The binder covers a loop-rich surface of Immunity protein 35 from Gammaproteobacteria. This surface includes a proline-containing loop, an alanine- and glycine-rich stretch with accessible backbone, a leucine on the helix preceding that stretch, and a threonine-bearing loop. The binder is an 84-residue minibinder.

Target sequence: MIARHEAKEFVETEIANYPKPESDRYIILDEETIEKEWGWVFFYTSEKWHQTQELKYAVAGNAPLIVERSTGNIVVTGTAEPVENYIKEYECSQSKNA

Starting binder sequence: PIHVKARKEGGFVVILIEHGEDTIFAPFRVSDLVEGNVYILKDAVDMLQEKYGPLELVFEIDVDDPEIRKKLERLFELLEELNQ

Predicted starting complex, target first:
């Protein structure tokens, strides 16, 4: 079992290795974080985009990341559907494995 | 024109949507190269066209993997259809 701040640190480490625009970094949007009994869903974006809203810093395809409370494992979602659909898929997969 | 360029970076395909000094950076996982993501790309094109007016799209795929290239070609075909 892990705390929320530990889960956030795991995601920060993970997204630090993702492709990013030059001279930019990804930040977690704490106000968007979804908390569930099984863990969290973290959203991230470009720091420069978040600060400026200037089009030259815009990012897309930055799929939210699920972190499991019990293990700290990261499960990748997608951007082709609303995040709620990816959450339902994750929850269904967990009940089938139970 | 709006340039839509794709290149592979590790487990990602990075799509760049560019006009002038503006570049929208879209790092999709290979597993997320699905037709439903055409709308994310359309939103990016729409942001540029809102700022610059109607612009044609020019596509460039710098990915050698034939399966990834096929997925990108399908996505870009759909994007062009939506932009008509």
């Amino acid at each position: 079992m892990i705390a929320r701040h530990e889960a956030k640190e795991f995601v920060e480490t993970e997204i630090a290795n993702y492709p990013k625009p030059e001279s930019d970094r990804y930040i977690i949007l704490d106000e968007e974080t979804i908390e569930k009994e099984w863990g969290w869903v973290f959203f991230y974006t470009s720091e420069k985009w978040h600060q400026t809203q200037e089009l030259k810093y815009a990012v897309a395809g930055n799929a939210p990341l699920i972190v499991e409370r019990s293990t700290g494992n990261i499960v990748v979602t997608g951007t082709a559907e609303p995040v709620e659909n990816y959450i339902k898929e994750y929850e269904c997969s967990q009940s089938k494995n139970a | 024109p709006i340039h839509v360029k794709a290149r592979k970076e590790g487990g990602f395909v990075v799509i760049l949507i560019e006009h002038g000094e503006d570049t929208i950076f879209a790092p999709f996982r290979v597993s997320d190269l699905v037709e439903g993501n055409v709308y994310i790309l359309k939103d990016a094109v729409d942001m540029l066209q809102e700022k610059y007016g109607p612009l044609e799209l020019v596509f460039e795929i710098d990915v050698d993997d034939p399966e990834i290239r096929k997925k990108l070609e399908r996505l870009f075909e759909l994007l062009e259809e939506l932009n008509q």

At the start, the binder's third strand pairs with the backbone of target A58 and A60, its first two strands lie against target P19, and its first helix reaches target L55, T79 and A80. Each variant is made from the baseline, the best design so far, and compared with it. All structures and outcomes are computed, so every verdict on binding is a prediction and not an experimental measurement.

## Variant 1: positions 36 and 37

The first helix receives G to Y at position 36 and N to V at position 37. G36 only grazes target A80, while N37 rests on target T79 and A80 and hydrogen-bonds to them. Introducing the pair is predicted to lower binding. Y36 lies against A80, but V37 has no lasting contact, and binder D32 loses its hydrogen bonds to T79. The lost polar contacts may outweigh the added packing.

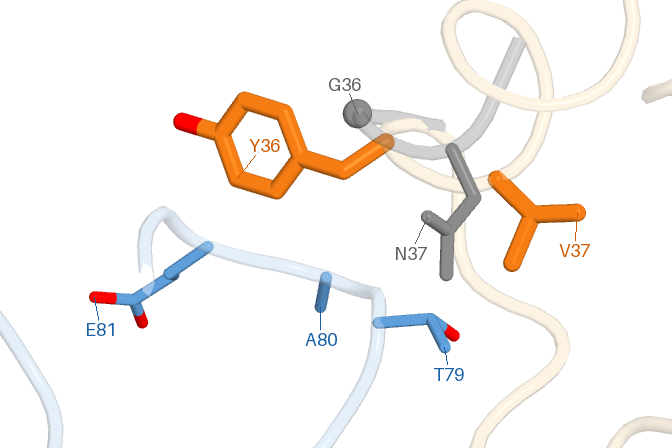
G to Y at position 36 and N to V at position 37 near target T79, A80 and E81, with old side chains gray, new ones orange and target residues blue. Only one of the repeated predictions is pictured each time, with dashes for its possible hydrogen bonds; the description keeps to bonds found in a majority of the models.

## Variant 2: position 47

M to R at position 47 replaces a helix residue that touches target L55. Taken on its own, the substitution appears binding-neutral in the model and is not kept. R47 still touches L55, probably through its aliphatic stem, although binder D32 loses its hydrogen bonds to target T79.

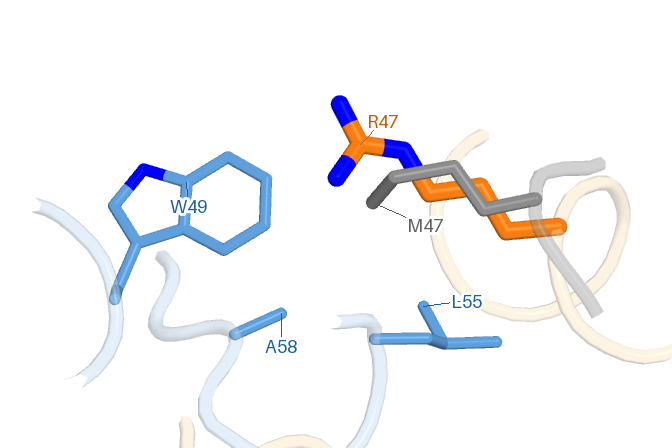
M to R at position 47, with target W49, L55 and A58.

## Variant 3: positions 32 and 40

D to Y at position 32 is combined with I to M at position 40. Loop residue D32 hydrogen-bonds to target T79, and helix residue I40 rests on target A60. The pair is predicted to be strongly detrimental relative to the baseline. Y32 lies along target V76, T77 and G78, and M40 reaches A60 and T79, but binder N37 loses its hydrogen bonds to target T79 and A80. Either larger side chain could be displacing it.

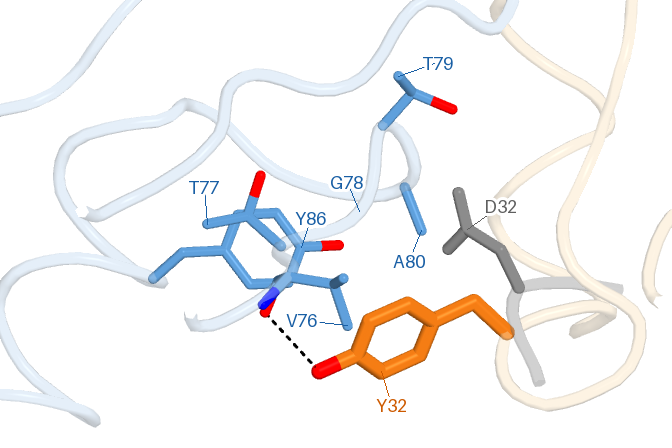
D to Y at position 32, with target V76 through A80 and Y86.

## Variant 4: position 37

N to L at position 37 exchanges the amide that bonds to target T79 and A80 for a similarly sized hydrocarbon. With it applied, predicted binding is reduced. L37 only brushes those residues, and binder D32 stops bonding to T79. Leucine's side chain cannot form hydrogen bonds, which probably makes it a poor partner here.

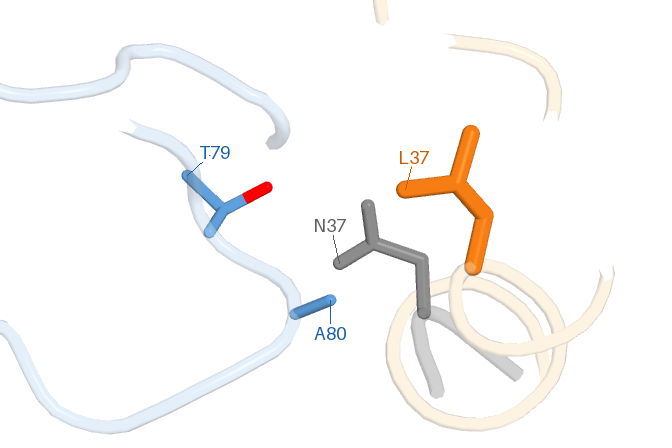
N to L at position 37, beside target T79 and A80.

## Variant 5: position 40

I to E at position 40 puts a charge where isoleucine meets target A60. Judged against the baseline, it confers greatly diminished predicted binding. E40 hydrogen-bonds to target T79 and the G61 backbone, but leaves A60, and binder D32 loses its bonds to T79. The new bonds probably do not repay the cost of stripping water from a carboxylate.

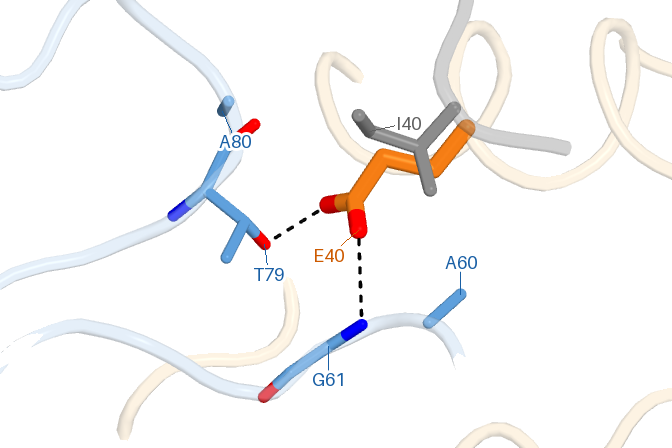
I to E at position 40, with target A60, G61, T79 and A80.

## Variant 6: positions 12 and 23

F to Y at position 12 accompanies T to W at position 23. F12, in the second strand, sits against target Y18 and P19; T23, in the third, skims target L55, K56 and A58. In this variant, the modelled association is much weaker than in the baseline. W23 reaches target P21 and K56, but Y12 loses Y18, binder V14 loses P19 and binder I24 loses L55. The sheet may be shifting, though neither substitution can be singled out.

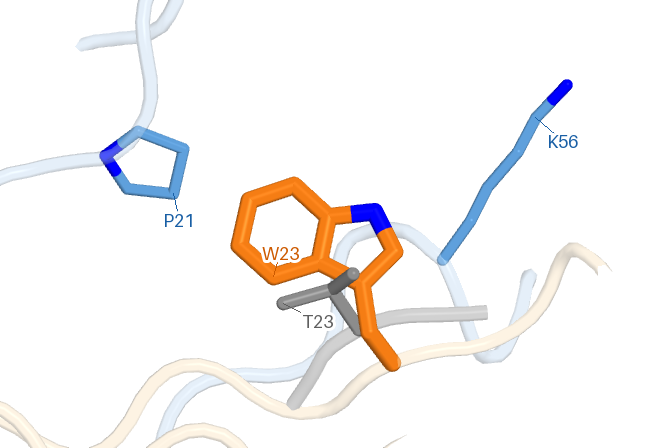
T to W at position 23, beside target P21 and K56.

## Variant 7: position 22

D to K at position 22 reverses the charge of a third-strand residue that touches target L55 and K56 and hydrogen-bonds to the K56 backbone. Introducing it is expected to lower binding sharply. K22 still touches K56, without the hydrogen bond or the L55 contact. Repulsion between the lysines plausibly adds to the loss.

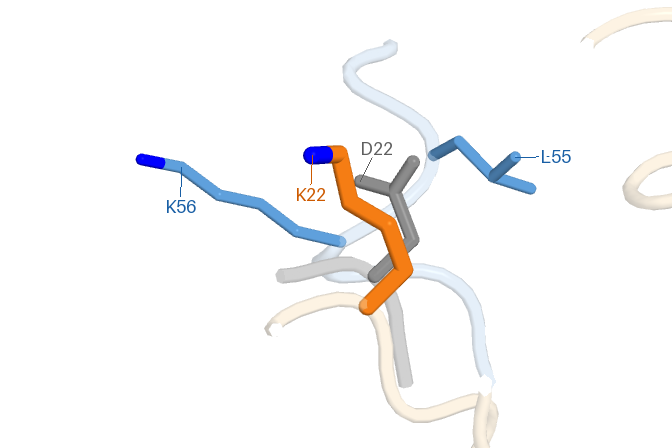
D to K at position 22, beside target L55 and K56.

## Variant 8: positions 9 and 27

E to N at position 9 is paired with P to I at position 27. E9, in the first strand, touches target P19; P27, in the third, only grazes target P19, Y26, A60 and G61. Taken together, they appear to favor binding in the model, and this variant becomes the baseline. N9 retains P19, while I27 forms a backbone hydrogen bond with A60. Proline has no backbone NH, so replacing it plausibly extends the strand pairing, although position 9 may also contribute. Binder I40 gains contact with target T79 as binder D32 lets go of it.

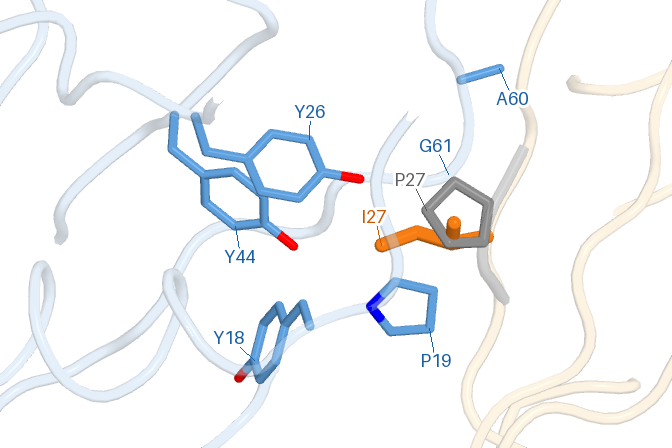
P to I at position 27, with target residues including P19, Y26, A60 and G61.

## Variant 9: position 24

I to K at position 24 alters a third-strand residue nestled against target L55 and A58. Relative to the baseline, it is likely very detrimental to computed binding. K24 keeps those neighbors and hydrogen-bonds to the L55 backbone, but binder D22 loses its bond to target K56. A charge seems ill suited to this nonpolar patch.

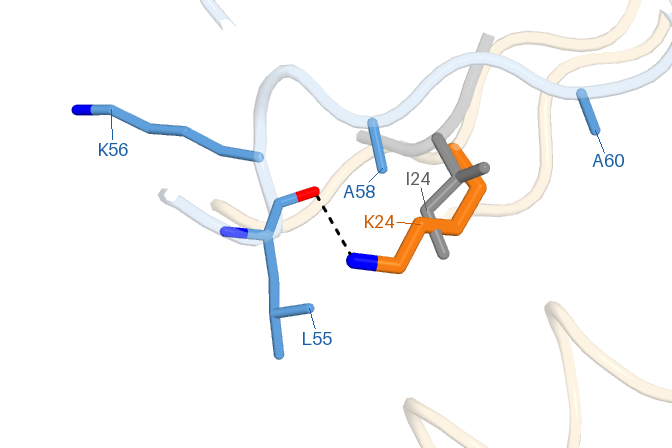
I to K at position 24, with target L55, K56, A58 and A60.

## Variant 10: position 37

N to T at position 37 shortens the side chain that bonds to target T79 and A80. With it applied, predicted binding is maintained, and the baseline keeps N37. T37 makes only glancing contact, but binder D32 meets target G78 and regains a hydrogen bond to T79, which may compensate.

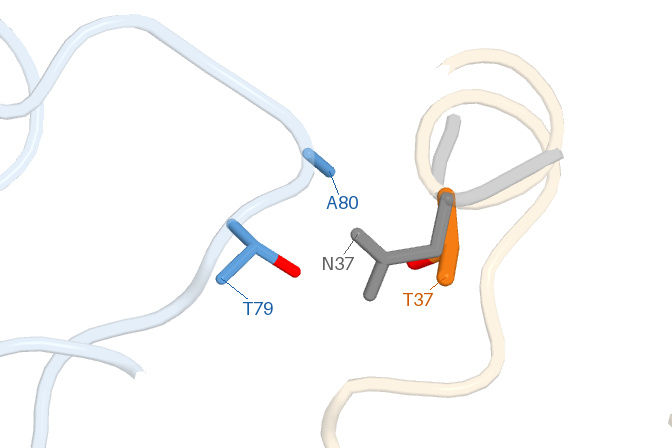
N to T at position 37, beside target T79 and A80.

## Variant 11: positions 26 and 32

A to V at position 26 comes with D to F at position 32. A26, in the third strand, touches target A60, and D32 now only skims target G78 and T79. Judged against the baseline, the pair confers improved predicted binding and is carried forward. V26 stays on A60 and binder I27 gains target P19, while F32 finds no stable partner. Valine's preference for strands may help, but the contacts do not clearly explain the gain.

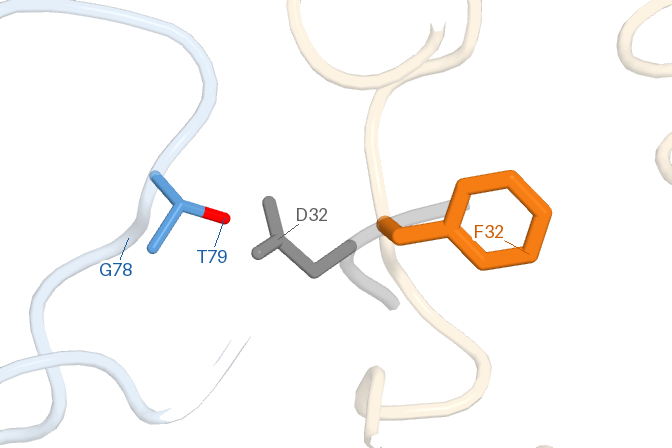
D to F at position 32, near target G78 and T79.

## Variant 12: position 34

V to S at position 34 changes a loop residue with no persistent target contact. In this variant, the modelled association is stronger than in the baseline, and S34 is kept. Serine itself only brushes target A80, but binder F32 now reaches target Y86 and lies along V76, T77 and G78. The effect is probably indirect, with a small polar residue letting the loop settle.

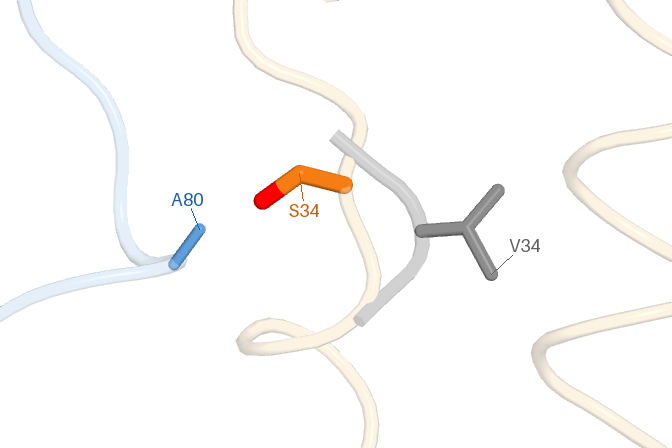
V to S at position 34, near target A80.

## Variant 13: positions 28 and 40

F to Q at position 28 is combined with I to M at position 40. F28, in the third strand, covers target G61, and I40 touches target A60 and T79. Introducing both is predicted to lower binding. Q28 only grazes T79, M40 trades T79 for G61, and binder N37 stops packing against target A80. Losing a flat ring over glycine may matter, but methionine, also present in variant 3, could share the blame.

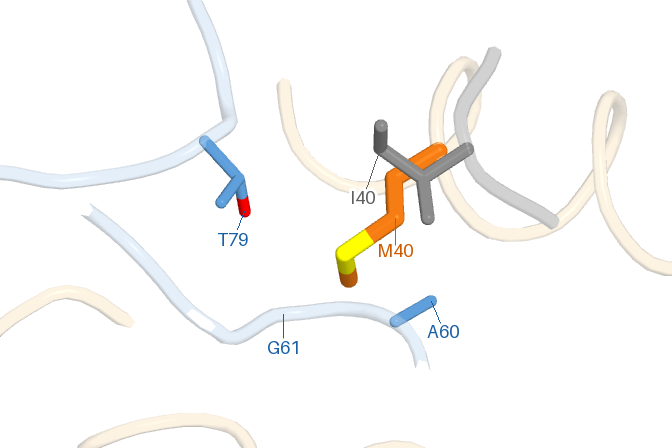
I to M at position 40, with target A60, G61 and T79.

## Variant 14: positions 24 and 32

I to V at position 24 accompanies F to D at position 32. I24 touches target L55 and A58, while F32 spans target V76, T77, G78 and Y86. Taken together, the substitutions appear to disfavor binding in the model. V24 no longer reaches L55, and D32 keeps only G78 of that patch while hydrogen-bonding to target T79. The restored bonds apparently fail to offset the packing lost at one or both sites.

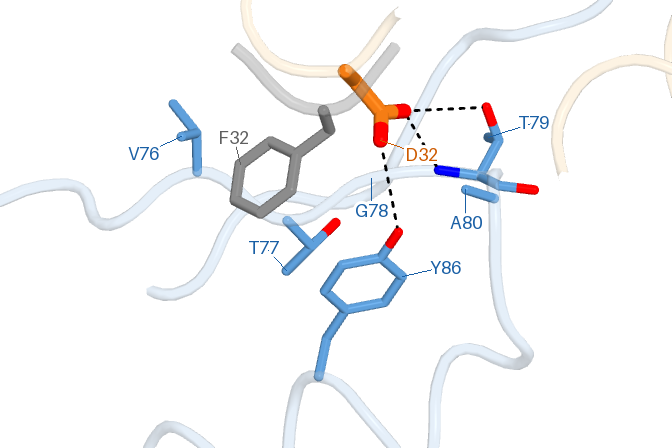
F to D at position 32, with target V76 through A80 and Y86.

## Variant 15: position 29

R to E at position 29 reverses the charge of a third-strand residue that hydrogen-bonds to target Y18 and leans on target V76. The substitution is predicted to be neutral relative to the baseline and is not kept. E29 retains V76 without the Y18 bond, suggesting that neither that bond nor the positive charge is essential.

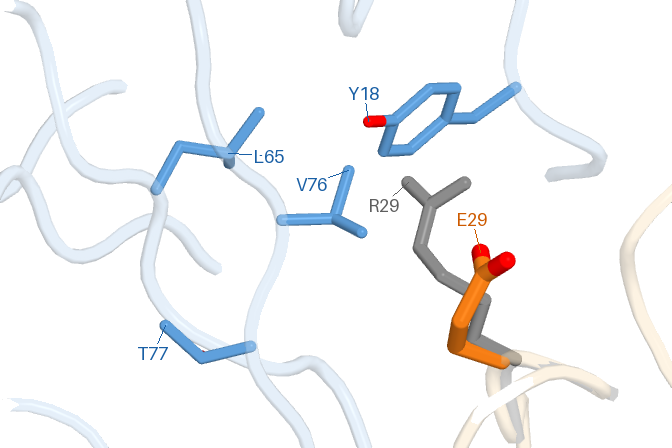
R to E at position 29, with target Y18, L65, V76 and T77.

## Variant 16: positions 12 and 29

F to Y at position 12 is paired with R to K at position 29. F12 sits against target Y18 and P19, and R29 contacts target Y18 and V76. With both applied, predicted binding is reduced. Y12 preserves the ring's contacts, and K29 keeps V76 but not the Y18 bond. Because variant 15 tolerates that loss, the tyrosine hydroxyl is a plausible cause, though it is never tested alone.

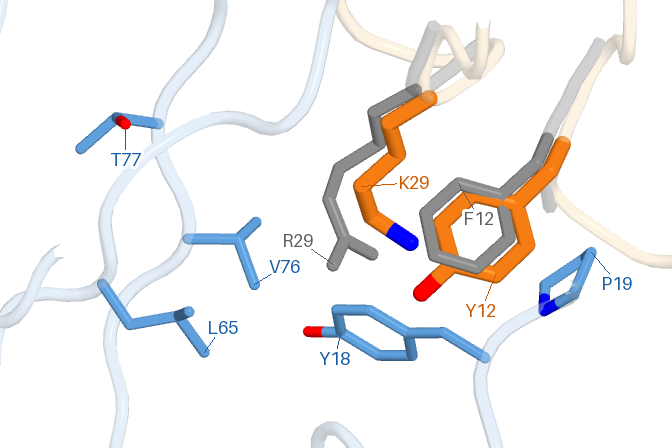
F to Y at position 12 and R to K at position 29, with target Y18, P19, L65, V76 and T77.

## Variant 17: position 26

V to F at position 26 enlarges the side chain facing target A60. Judged against the baseline, it confers greatly diminished predicted binding. F26 still touches A60, but binder I40 no longer does; binder D22 also loses its bond to target K56, and binder N37 its packing against target A80. The ring probably overcrowds the center of the interface.

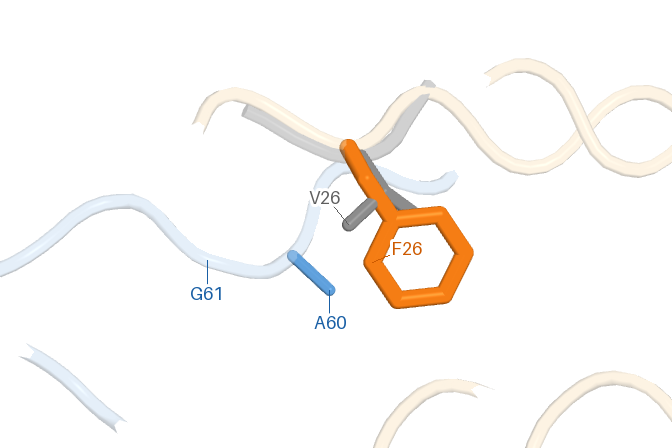
V to F at position 26, beside target A60 and G61.

## Variant 18: positions 34 and 37

S to V at position 34 comes with N to T at position 37. S34 skims target A80, while N37 rests on it and hydrogen-bonds to target T79. In this variant, the modelled association is far weaker than in the baseline. Neither new residue holds a target contact, and binder I27, F28 and F32 lose target N62, G61 and V76, respectively. Undoing variant 12 probably contributes, and threonine, though neutral earlier, may cost more without binder D32 to compensate.

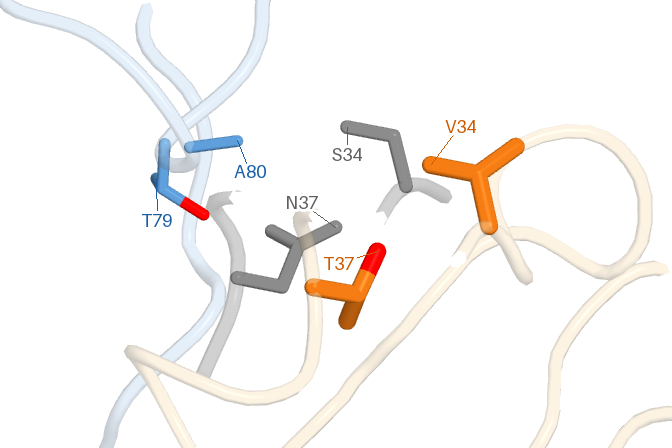
S to V at position 34 and N to T at position 37, near target T79 and A80.

## The resulting design

Variant 12 is the best design overall, with a confidently modelled interface and far better predicted binding than the start. It carries E to N at position 9, A to V at position 26, P to I at position 27, D to F at position 32 and V to S at position 34.

Final binder sequence: PIHVKARKNGGFVVILIEHGEDTIFVIFRVSFLSEGNVYILKDAVDMLQEKYGPLELVFEIDVDDPEIRKKLERLFELLEELNQ

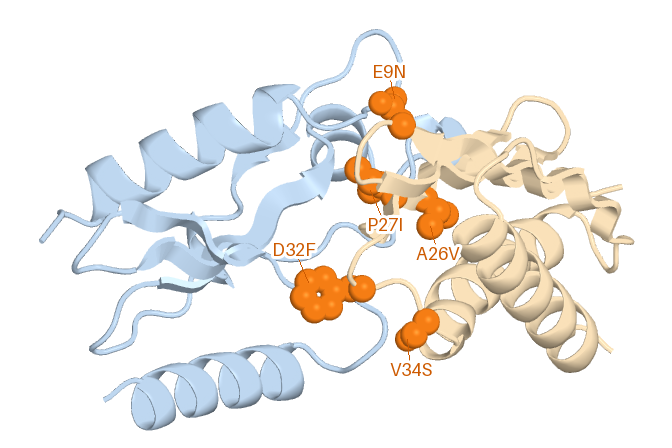
The final complex, with the target pale blue, the binder pale orange and side chains that differ from the start as orange spheres.

## What the target wants from a binder

The predictions favor a binder strand that pairs with target A58 and A60 through the backbone of positions 25 and 27, with isoleucine rather than proline at 27. Around it they favor fitted nonpolar side chains: F12, V14 and F25 against target P19, I24 and L48 against target L55, V26 and I40 against target A60, and F28 over target G61.

At the edges, they favor D22 for its bond to the target K56 backbone and a small polar residue at 37, where asparagine bonds to target T79. F32 covers target V76 through G78 and Y86 when serine occupies position 34. Position 47 tolerates arginine, and position 29 glutamate.

The predictions disfavor lysine at 22 or 24, glutamate at 40, a bulky ring at 26 and aliphatic residues at 34 or 37. Tyrosine at 12 and methionine at 40 are suspect, though seen only in paired substitutions. A new hydrogen bond does not appear to justify placing a charge on this target's nonpolar patches.